# Substitutions in a minibinder against an Ilumatobacter MarR family regulator

The target, a putative MarR family transcriptional regulator from Ilumatobacter: MTGSDSGAPGADDFEARAAARVSDLGDDIDVTTFAAMFDLFRASARLISDLENTVHRPAGLSTAGFRVLFTVWVFESLEPRQIAHLSGVSRAAVSGVVATLERDGFVTRTRRTDDRRLISVEPTDAGRAVLASAYQQQNLRERELFSTLSADELAQFTATLRKLLAT

The starting minibinder, 63 residues long: KKKSLKDMTKEEIKEFFKELAKDLLELLKSNSGDSPNFKADIKFFAEFFKYMMSQILKIIDKQ

The predicted pose of the binder on its target:
């Protein structure tokens, strides 16, 4: 027996206590929906933290750096406010993250010829290379993290998430 | 027995979630302080309870 004897893989003492206390708010509280949101938030936080520690930092990137570099790589050329919108990195943080990526040789900043007030951020060849390597490692780690799910369970999980996102 | 969300003031909702957060944080610390998941669970805890309070307060504001 390991030190994590839960008896029920889906519900630990923390989640059960939270659900019980939230149900005290009223008879119309949907505990099943609460559990879904609780578990979605917790799983997301754990997965993101794992990738940060096993993939991004070993590649020499902060998680914000990885997000910005990925976003710039996908769209090839972006202004800082587009980067903030698309990557989820706050507008206050984007300038510093881009400066760090530029210092490390992963992006360049260029004044736009059609409007010199505007700055475009573009990946370098070194930026593309580090992202490709980090993403290969991320994909390998993601497969490990999801390995407790069968192929059918993973497909159903993805389909269910897409239904939520379509609203 | 229980007070419905529509019957609670904003201050009562905030106090309820403060007490819940206090209890759950203590449980989290006692169960997983050394776990590699602890930092992730703390981040989850902070973001989830801010999200929950915000959503409930929005519901009350629309009533």
């Amino acid at each position: 027996m390991t030190g994590s004897d839960s008896g029920a893989p889906g519900a630990d003492d923390f989640e059960a206590r939270a659900a019980a206390r939230v149900s005290d708010l009223g008879d119309d509280i949907d505990v099943t929906t609460f559990a879904a949101m609780f578990d979605l938030f917790r799983a997301s936080a754990r997965l993101i933290s794992d990738l940060e520690n096993t993939v991004h930092r070993p590649a020499g990137l902060s998680t914000a750096g990885f997000r910005v570099l990925f976003t710039v790589w996908v769209f090839e050329s972006l202004e800082p406010r587009q980067i903030a919108h698309l990557s989820g990195v706050s507008r206050a943080a984007v300038s510093g993250v881009v400066a760090t990526l530029e210092r490390d040789g992963f992006v360049t900043r260029t004044r736009r010829t059609d409007d010199r007030r505007l700055i475009s951020v573009e990946p370098t060849d070194a930026g593309r290379a580090v992202l490709a390597s980090a993403y290969q490692q991320q994909n390998l780690r993601e497969r490990e993290l999801f390995s407790t799910l069968s192929a059918d369970e993973l497909a159903q999980f993805t389909a269910t998430l897409r239904k939520l996102l379509a609203t | 027995k229980k007070k419905s969300l529509k019957d609670m003031t904003k201050e009562e909702i905030k106090e309820f979630f403060k007490e819940l957060a206090k209890d759950l944080l203590e449980l989290l610390k006692s169960n997983s302080g050394d776990s590699p998941n602890f930092k992730a669970d703390i981040k989850f805890f902070a973001e989830f309870f801010k999200y929950m309070m915000s959503q409930i307060l929005k519901i009350i504001d629309k009533q």

The target site was mostly helical, with hydrophobic residues (Phe14, Val22, Leu25, Phe34, Met37, Phe38, Phe41) alongside Arg17, Arg21, Arg42 and Arg46. It also included an acidic loop running from Gly26 to Ile29.

All structures and outcomes here were computed rather than measured, so real binding may differ. Every substitution was made in the binder, each time starting from the best design so far.

## 1. Positions 5, 23 and 45

Leu5 to Phe in the N-terminal loop, Asp23 to Ala in helix 1 and Phe45 to Tyr in helix 2 together ranked lower than the start. Neither binder could be placed reliably on the target, so no contacts explained the drop.

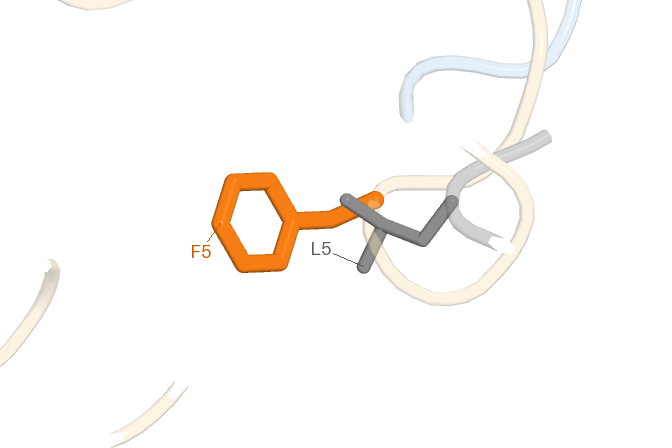
Leu5 to Phe, with the old binder laid onto the new pose, the old side chain gray and the new one orange; target residues, blue in other close-ups, are too distant to be drawn. Throughout, dashed lines are the polar contacts of just the one model drawn; the text counts only contacts that most of the models share.

## 2. Positions 45 and 52

With Phe45 to Met and Met52 to Leu, both in helix 2, the ranking was about the same. Both positions stayed hydrophobic and the binding mode remained uncertain. The starting design was retained.

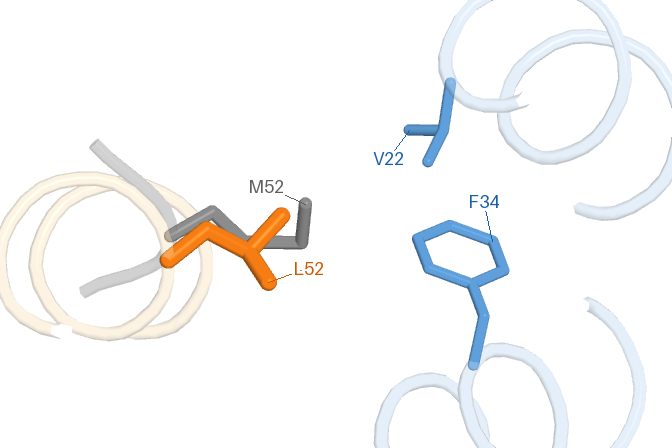
Met52 to Leu, with target Val22 and Phe34.

## 3. Positions 5 and 8

Leu5 to Thr and Met8 to Tyr made predicted binding stronger, and a defined pose emerged. In the binder's loop, Thr5 hydrogen-bonded to target Asp28 through both backbone and side chain, and rested against Asp28 and Ile29. Tyr8 lay against target Leu25 and hydrogen-bonded to its backbone.

Both new residues combine a hydroxyl with a nonpolar surface, which plausibly suited this partly polar edge of the site. Neither could be credited alone, and both were carried forward.

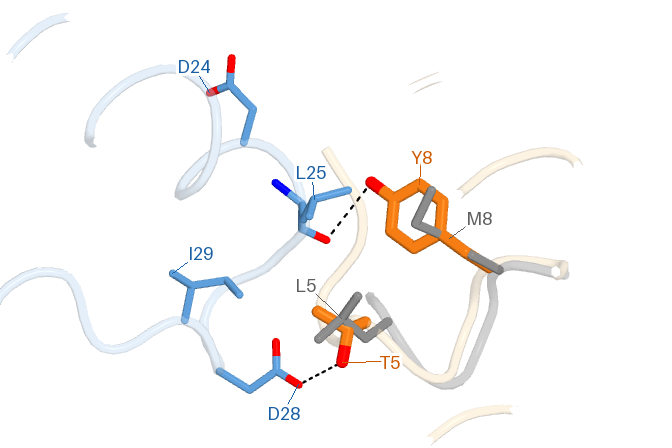
Leu5 to Thr and Met8 to Tyr, with target Asp24, Leu25, Asp28 and Ile29.

## 4. Position 44

Phe44 to Trp, in helix 2, ranked lower and was dropped. The phenylalanine had nestled among target Phe38, Phe41 and Arg42, whereas the tryptophan design had no reliable placement. The larger double ring may have fitted that space poorly.

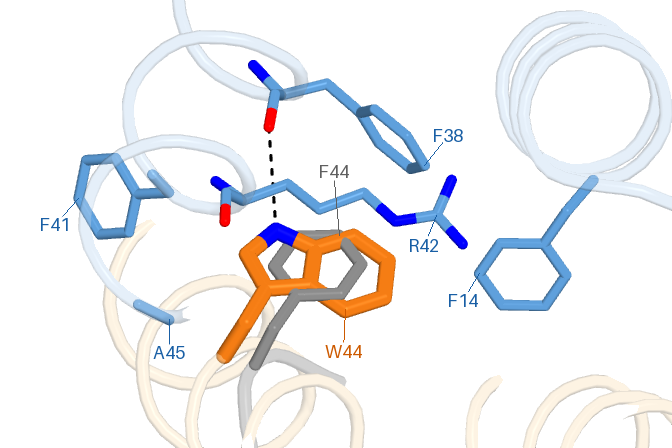
Phe44 to Trp, with target Phe14, Phe38, Phe41 and Arg42.

## 5. Positions 24 and 27

Leu24 to Ser and Leu27 to Phe, a turn apart on helix 1, raised the ranking and were kept. Leu24 had touched target Phe14, Arg17 and Ala18, while the smaller serine reached only Phe14. Phe27 preserved its predecessor's contacts with target Phe14 and Arg17 and added Asp13.

Elsewhere, binder Tyr8 gained a hydrogen bond to the backbone of target Asp24, binder Phe16 met target Arg21, and binder Asp23 formed a salt bridge with target Arg17. Redistributing bulk may have let the helix settle better, though the two substitutions were not separated here.

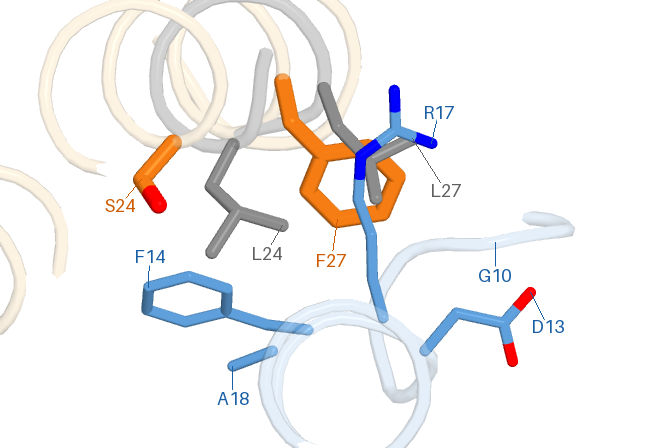
Leu24 to Ser and Leu27 to Phe, with target Asp13, Phe14, Arg17 and Ala18.

## 6. Positions 14 and 19

Lys14 to Arg and Glu19 to Asp left predicted binding essentially unchanged and were not adopted. Both preserved charge on helix 1. Before and after, binder position 14 had no consistent partner, and position 19 only grazed target Arg21.

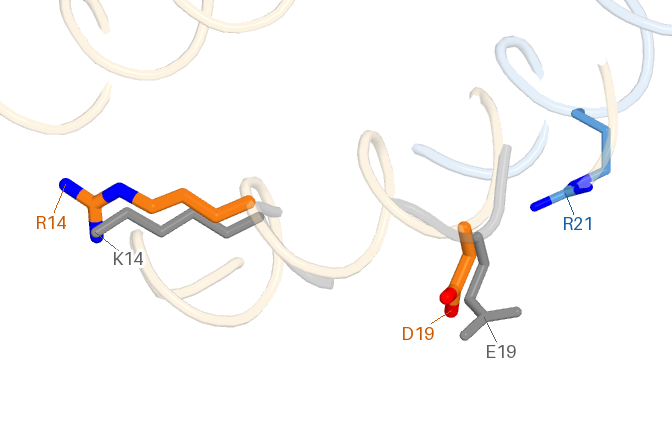
Lys14 to Arg and Glu19 to Asp, with target Arg21.

## 7. Position 56

Ile56 to Leu, late in helix 2, weakened predicted binding and was discarded. Either side chain only brushed target Leu25, where binder Thr5 now gained a contact. However, binder Tyr8 lost its hydrogen bond to target Asp24, and binder Phe45 and Met52 lost contact with target Phe14 and Val22, respectively. The different branching may have shifted how the helices sat.

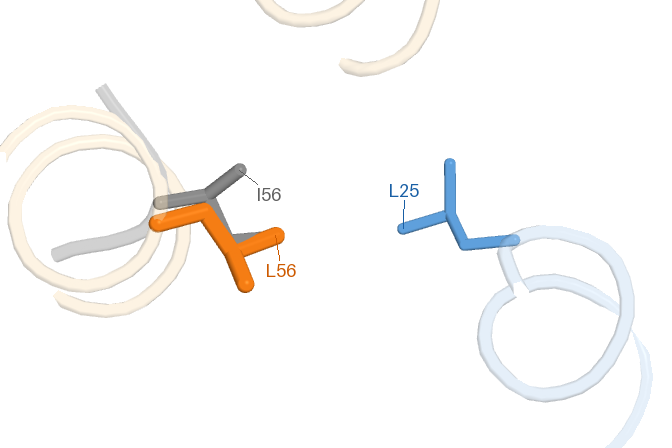
Ile56 to Leu, with target Leu25.

## 8. Positions 21, 32 and 45

The design combining Ala21 to Leu and Ser32 to Met in helix 1 with Phe45 to Ala in helix 2 ranked higher, becoming the best design so far. Binder position 21 still had no lasting target contact, Met32 newly skimmed target Arg42 and Arg46, and Ala45 touched target Phe14 as the phenylalanine had.

Binder Phe49 also gained contact with target Phe14, and binder Thr5 with target Leu25. Removing a ring while adding bulk elsewhere may have repacked the helices, but no single substitution could be given the credit.

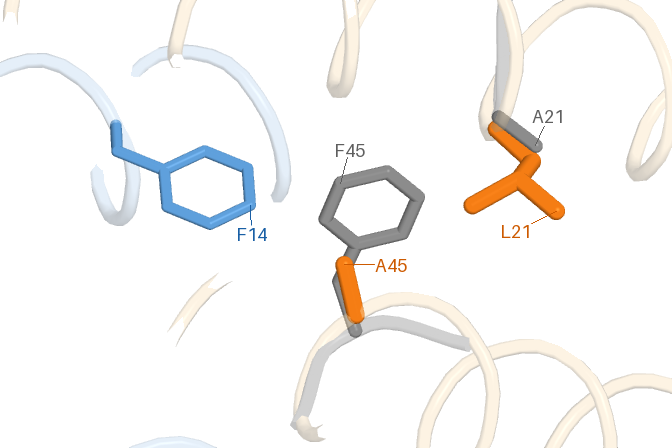
Phe45 to Ala and Ala21 to Leu, with target Phe14.

## 9. Positions 5 and 24

Thr5 to Leu and Ser24 to Leu, both reversions, ranked about level with the best design so far and were not kept. Leu5 lost the side-chain hydrogen bond to target Asp28 but held the backbone one, while Leu24 regained target Arg17 and Ala18.

Among other shifts, binder Phe49 moved from target Phe14 to Phe34 and Phe38, and binder Tyr51 left target Met37 and Phe41. Gains and losses may have cancelled, but neither Thr5 nor Ser24 appeared indispensable.

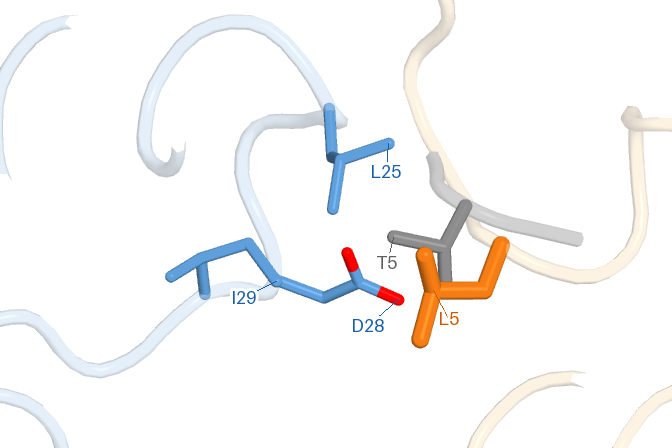
Thr5 to Leu, with target Leu25, Asp28 and Ile29.

## 10. Positions 27 and 44

Phe27 to Ile with Phe44 to Met made little difference to predicted binding, so both phenylalanines stayed. Ile27 held target Phe14 and Arg17 but lost Asp13, which instead hydrogen-bonded to binder Asn31. Met44 reached target Phe14, Phe38, Phe41 and Arg42, just as Phe44 had. A flexible hydrophobic chain could apparently stand in for the ring.

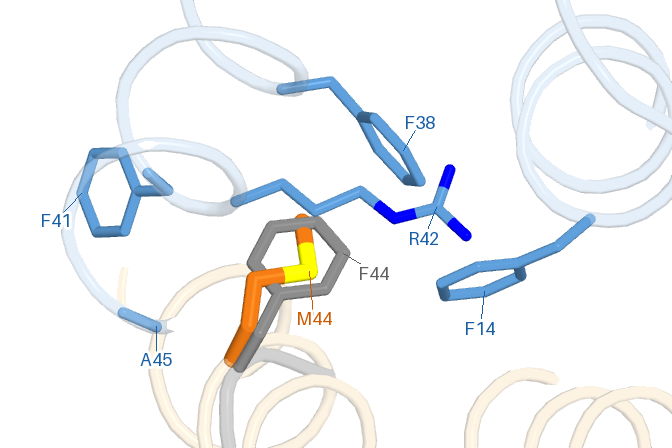
Phe44 to Met, with target Phe14, Phe38, Phe41 and Arg42.

## 11. Positions 3, 37 and 44

After Lys3 to Met, Asn37 to Glu and Phe44 to Ile, predicted binding was far weaker, and all three were dropped. In the loop, Met3 preserved the backbone hydrogen bond with target Asp27. On helix 2, position 37 and nearby Ala40 both lost target Arg46. Ile44 touched target Arg42 and Ala45 but no longer Phe14, Phe38 or Phe41.

The shorter, β-branched isoleucine probably could not reach into that aromatic cluster, although the losses at Arg46 may also have mattered.

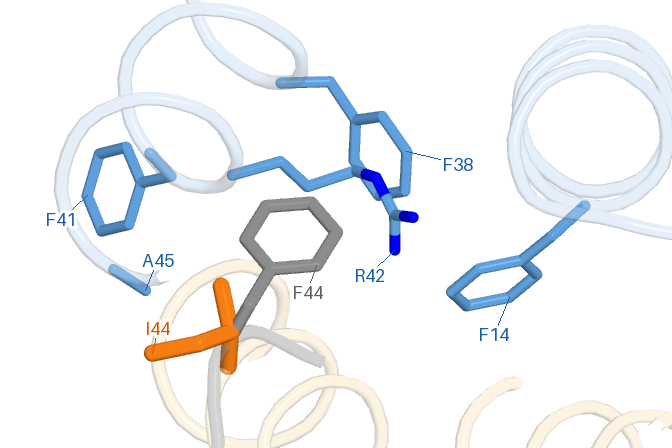
Phe44 to Ile, with target Phe14, Phe38, Phe41, Arg42 and Ala45.

## 12. Position 46

Ala46 to Lys, in helix 2, ranked higher and was carried forward. Neither residue made a consistent contact with the target, so the interface contacts did not explain the gain.

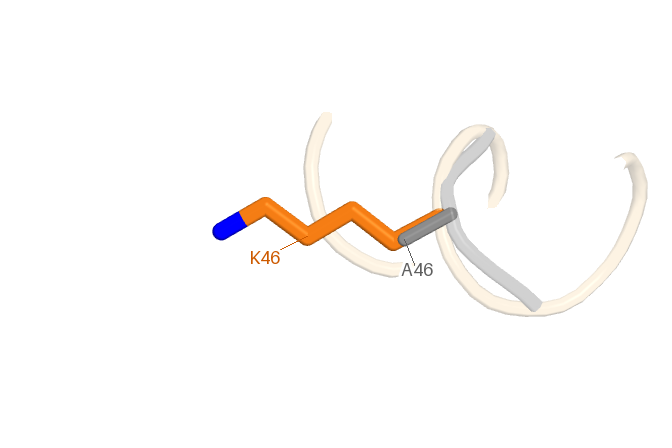
Ala46 to Lys, with no target residue near enough to be drawn.

## 13. Position 5

Thr5 to Val left the ranking much as it was, and threonine was retained. Valine, similar in shape but lacking the hydroxyl, lost the side-chain hydrogen bond to target Asp28 and the packing against Leu25, Asp28 and Ile29. The backbone hydrogen bond to Asp28 survived, as in design 9, suggesting that it was the more important interaction.

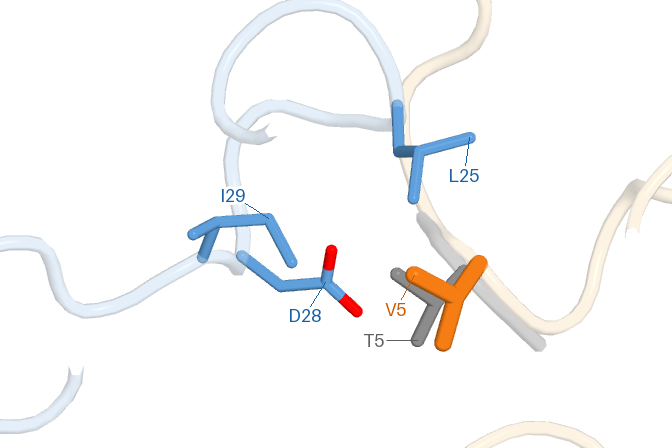
Thr5 to Val, with target Leu25, Asp28 and Ile29.

## 14. Position 13

Ile13 to Val, in helix 1, had no appreciable effect on predicted binding and was not adopted. Trimming one carbon removed only a glancing contact with target Leu25, which probably contributed little.

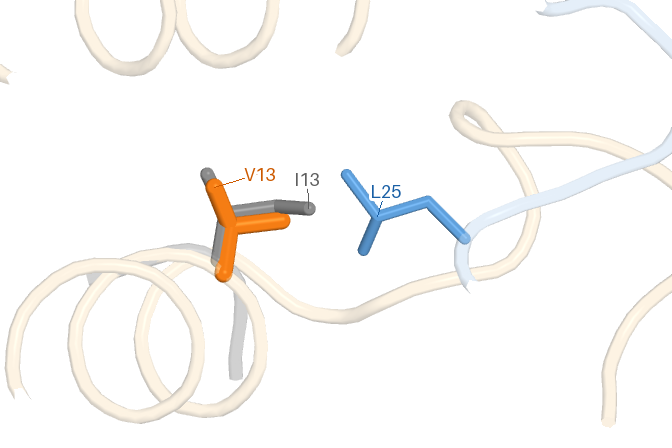
Ile13 to Val, with target Leu25.

## 15. Position 23

The design with Asp23 to Leu ranked about the same, so aspartate stayed. By this stage its salt bridge was with target Arg21, which leucine scarcely reached. The ion pair seemed to add little, perhaps because pairing charges costs them some favorable contact with water.

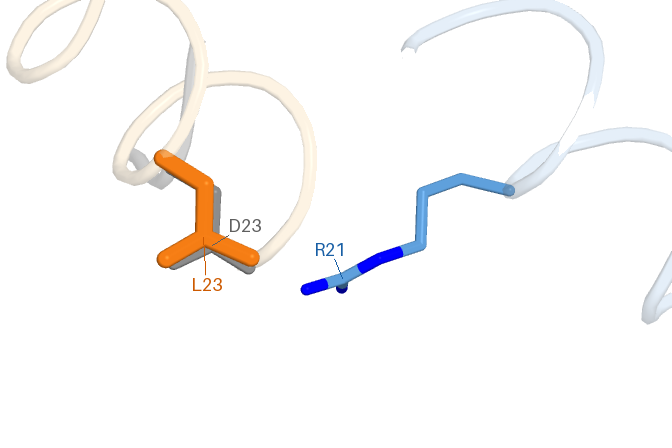
Asp23 to Leu, with target Arg21.

## 16. Positions 2 and 5

Lys2 to Met and Thr5 to Asn gave weaker predicted binding and were discarded. Position 2 lost its light contacts with target Leu25, Gly26 and Asp27. Asn5 lost both hydrogen bonds to target Asp28 and merely grazed Leu25.

Binder Lys1, Lys3 and Ser4 also lost their respective interactions with target Asp24, Asp27 and Asp28. Unlike in designs 9 and 13, the loop's backbone bonds were gone, a likely reason for the drop, though either substitution could have been responsible.

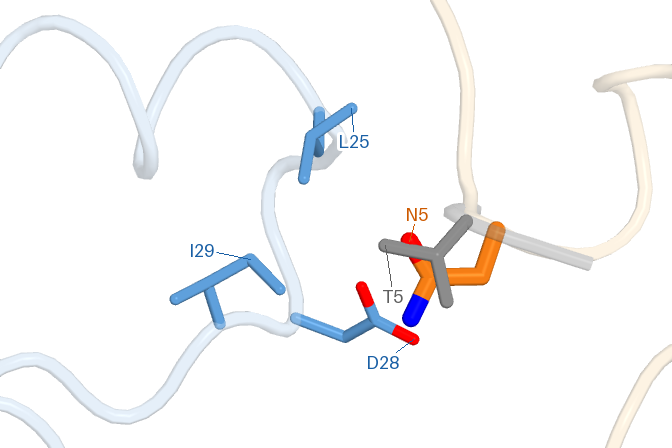
Thr5 to Asn, with target Leu25, Asp28 and Ile29.

## 17. Positions 2, 41 and 56

Combining Lys2 to Phe, Asp41 to Glu and Ile56 to Leu lowered the ranking, and none was kept. On helix 2, Glu41 maintained the salt bridges to target Arg42 and Arg46 and added packing against Arg42. Phe2 brushed only target Asp27, and position 56 still skimmed target Leu25.

Binder Lys1 lost target Asp24, and binder Ala40 lost target Arg46. Since Ile56 to Leu had ranked lower alone in design 7, it may have contributed again.

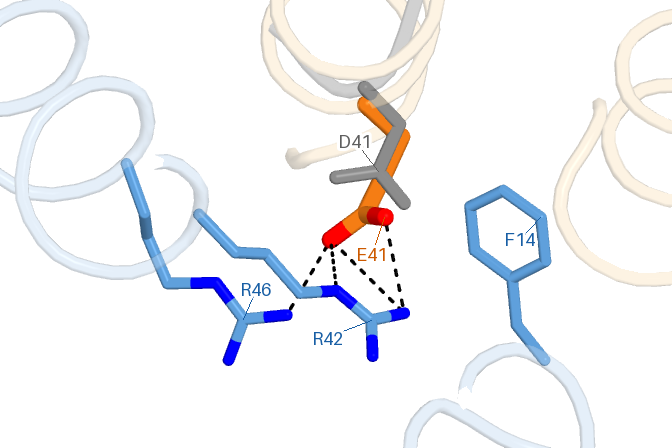
Asp41 to Glu, with target Phe14, Arg42 and Arg46.

## 18. Position 44

Phe44 to Trp, repeated in the updated background, ranked far lower and was dropped. This time tryptophan held the same target partners as phenylalanine: Phe14, Phe38, Phe41 and Arg42. But binder Phe27 lost target Asp13, and binder Phe49 lost target Phe14 and Ala18. Accommodating the bigger ring may have disturbed the surrounding interface.

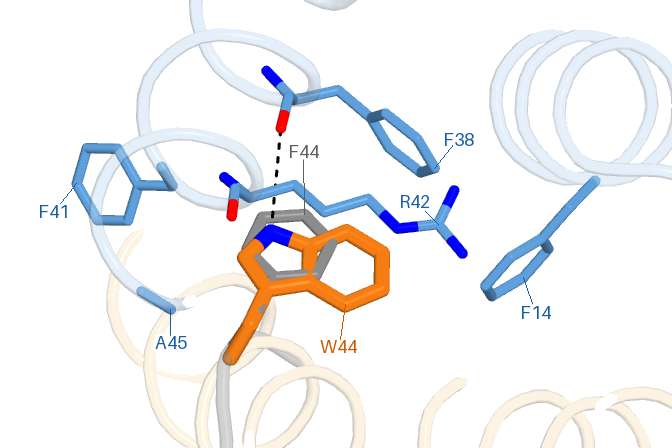
Phe44 to Trp, with target Phe14, Phe38, Phe41 and Arg42.

## 19. Positions 27, 44 and 51

Phe27 to Leu, Phe44 to Gln and Tyr51 to Arg made predicted binding far weaker and were not kept. The binder no longer had a dependable pose. Previously, Phe27 had covered target Asp13, Phe14 and Arg17, Phe44 had occupied the aromatic cluster, and Tyr51, on helix 2, had lain against target Met37 and Phe41. Polar glutamine and charged arginine probably suited that hydrophobic surface poorly, though the three effects were not isolated.

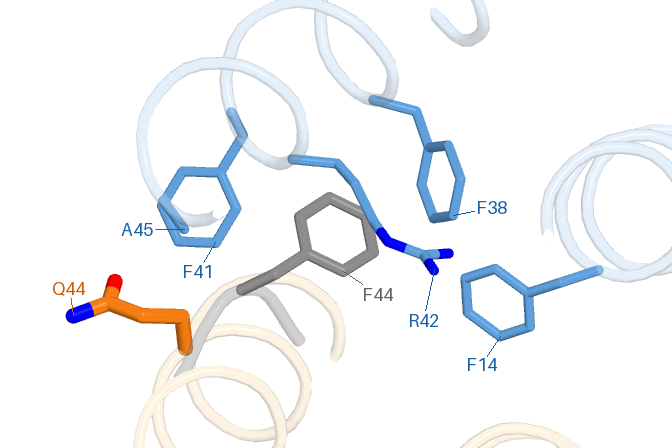
Phe44 to Gln, with target Phe14, Phe38, Phe41 and Arg42.

## The final design and what the target favored

Design 12 was the best overall and ranked far higher than the start. It carried Leu5 to Thr, Met8 to Tyr, Ala21 to Leu, Leu24 to Ser, Leu27 to Phe, Ser32 to Met, Phe45 to Ala and Ala46 to Lys.

Its sequence: KKKSTKDYTKEEIKEFFKELLKDSLEFLKSNMGDSPNFKADIKFAKEFFKYMMSQILKIIDKQ

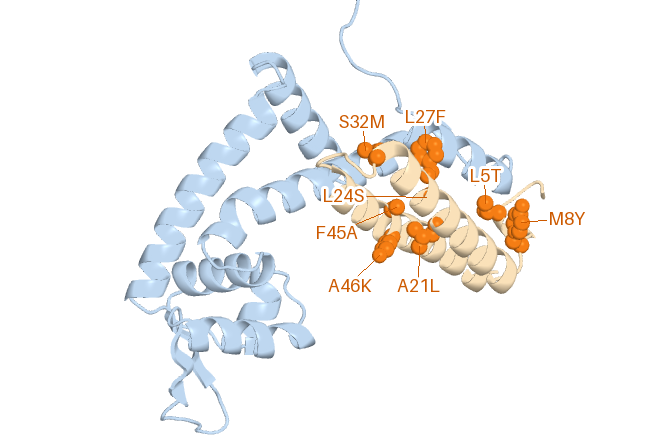
The final complex, with the target pale blue, the binder pale orange and side chains that differ from the start as orange spheres.

The predictions favored a broad hydrophobic face spread over two helices. Binder Phe44, Phe48, Phe49, Tyr51 and Met52 covered the target's phenylalanine-rich patch, with Phe27 and Leu28 also meeting target Phe14. Binder Phe16, Phe17 and Leu20 lay along the target's Arg21 to Leu25 stretch. Several of these were never varied, so their roles rested on modelled contacts alone.

At the edges, the favored design paired an acidic residue at binder position 41 with target Arg42 and Arg46, and set binder Tyr8 against target Leu25. Backbone hydrogen bonds tied binder positions 3 and 5 to target Asp27 and Asp28, and designs with Thr, Val or Leu at position 5 ranked similarly. The salt bridge from binder Asp23 appeared dispensable.

At binder position 44, the predictions favored a hydrophobic side chain with reach but moderate bulk: Phe, or Met in the one combination tried. They argued against Trp there and Leu at position 56. Less conclusively, since other substitutions came along, they also disfavored Ile at 44, polar or charged replacements for the rings at 44 and 51, and changes that loosened the N-terminal loop.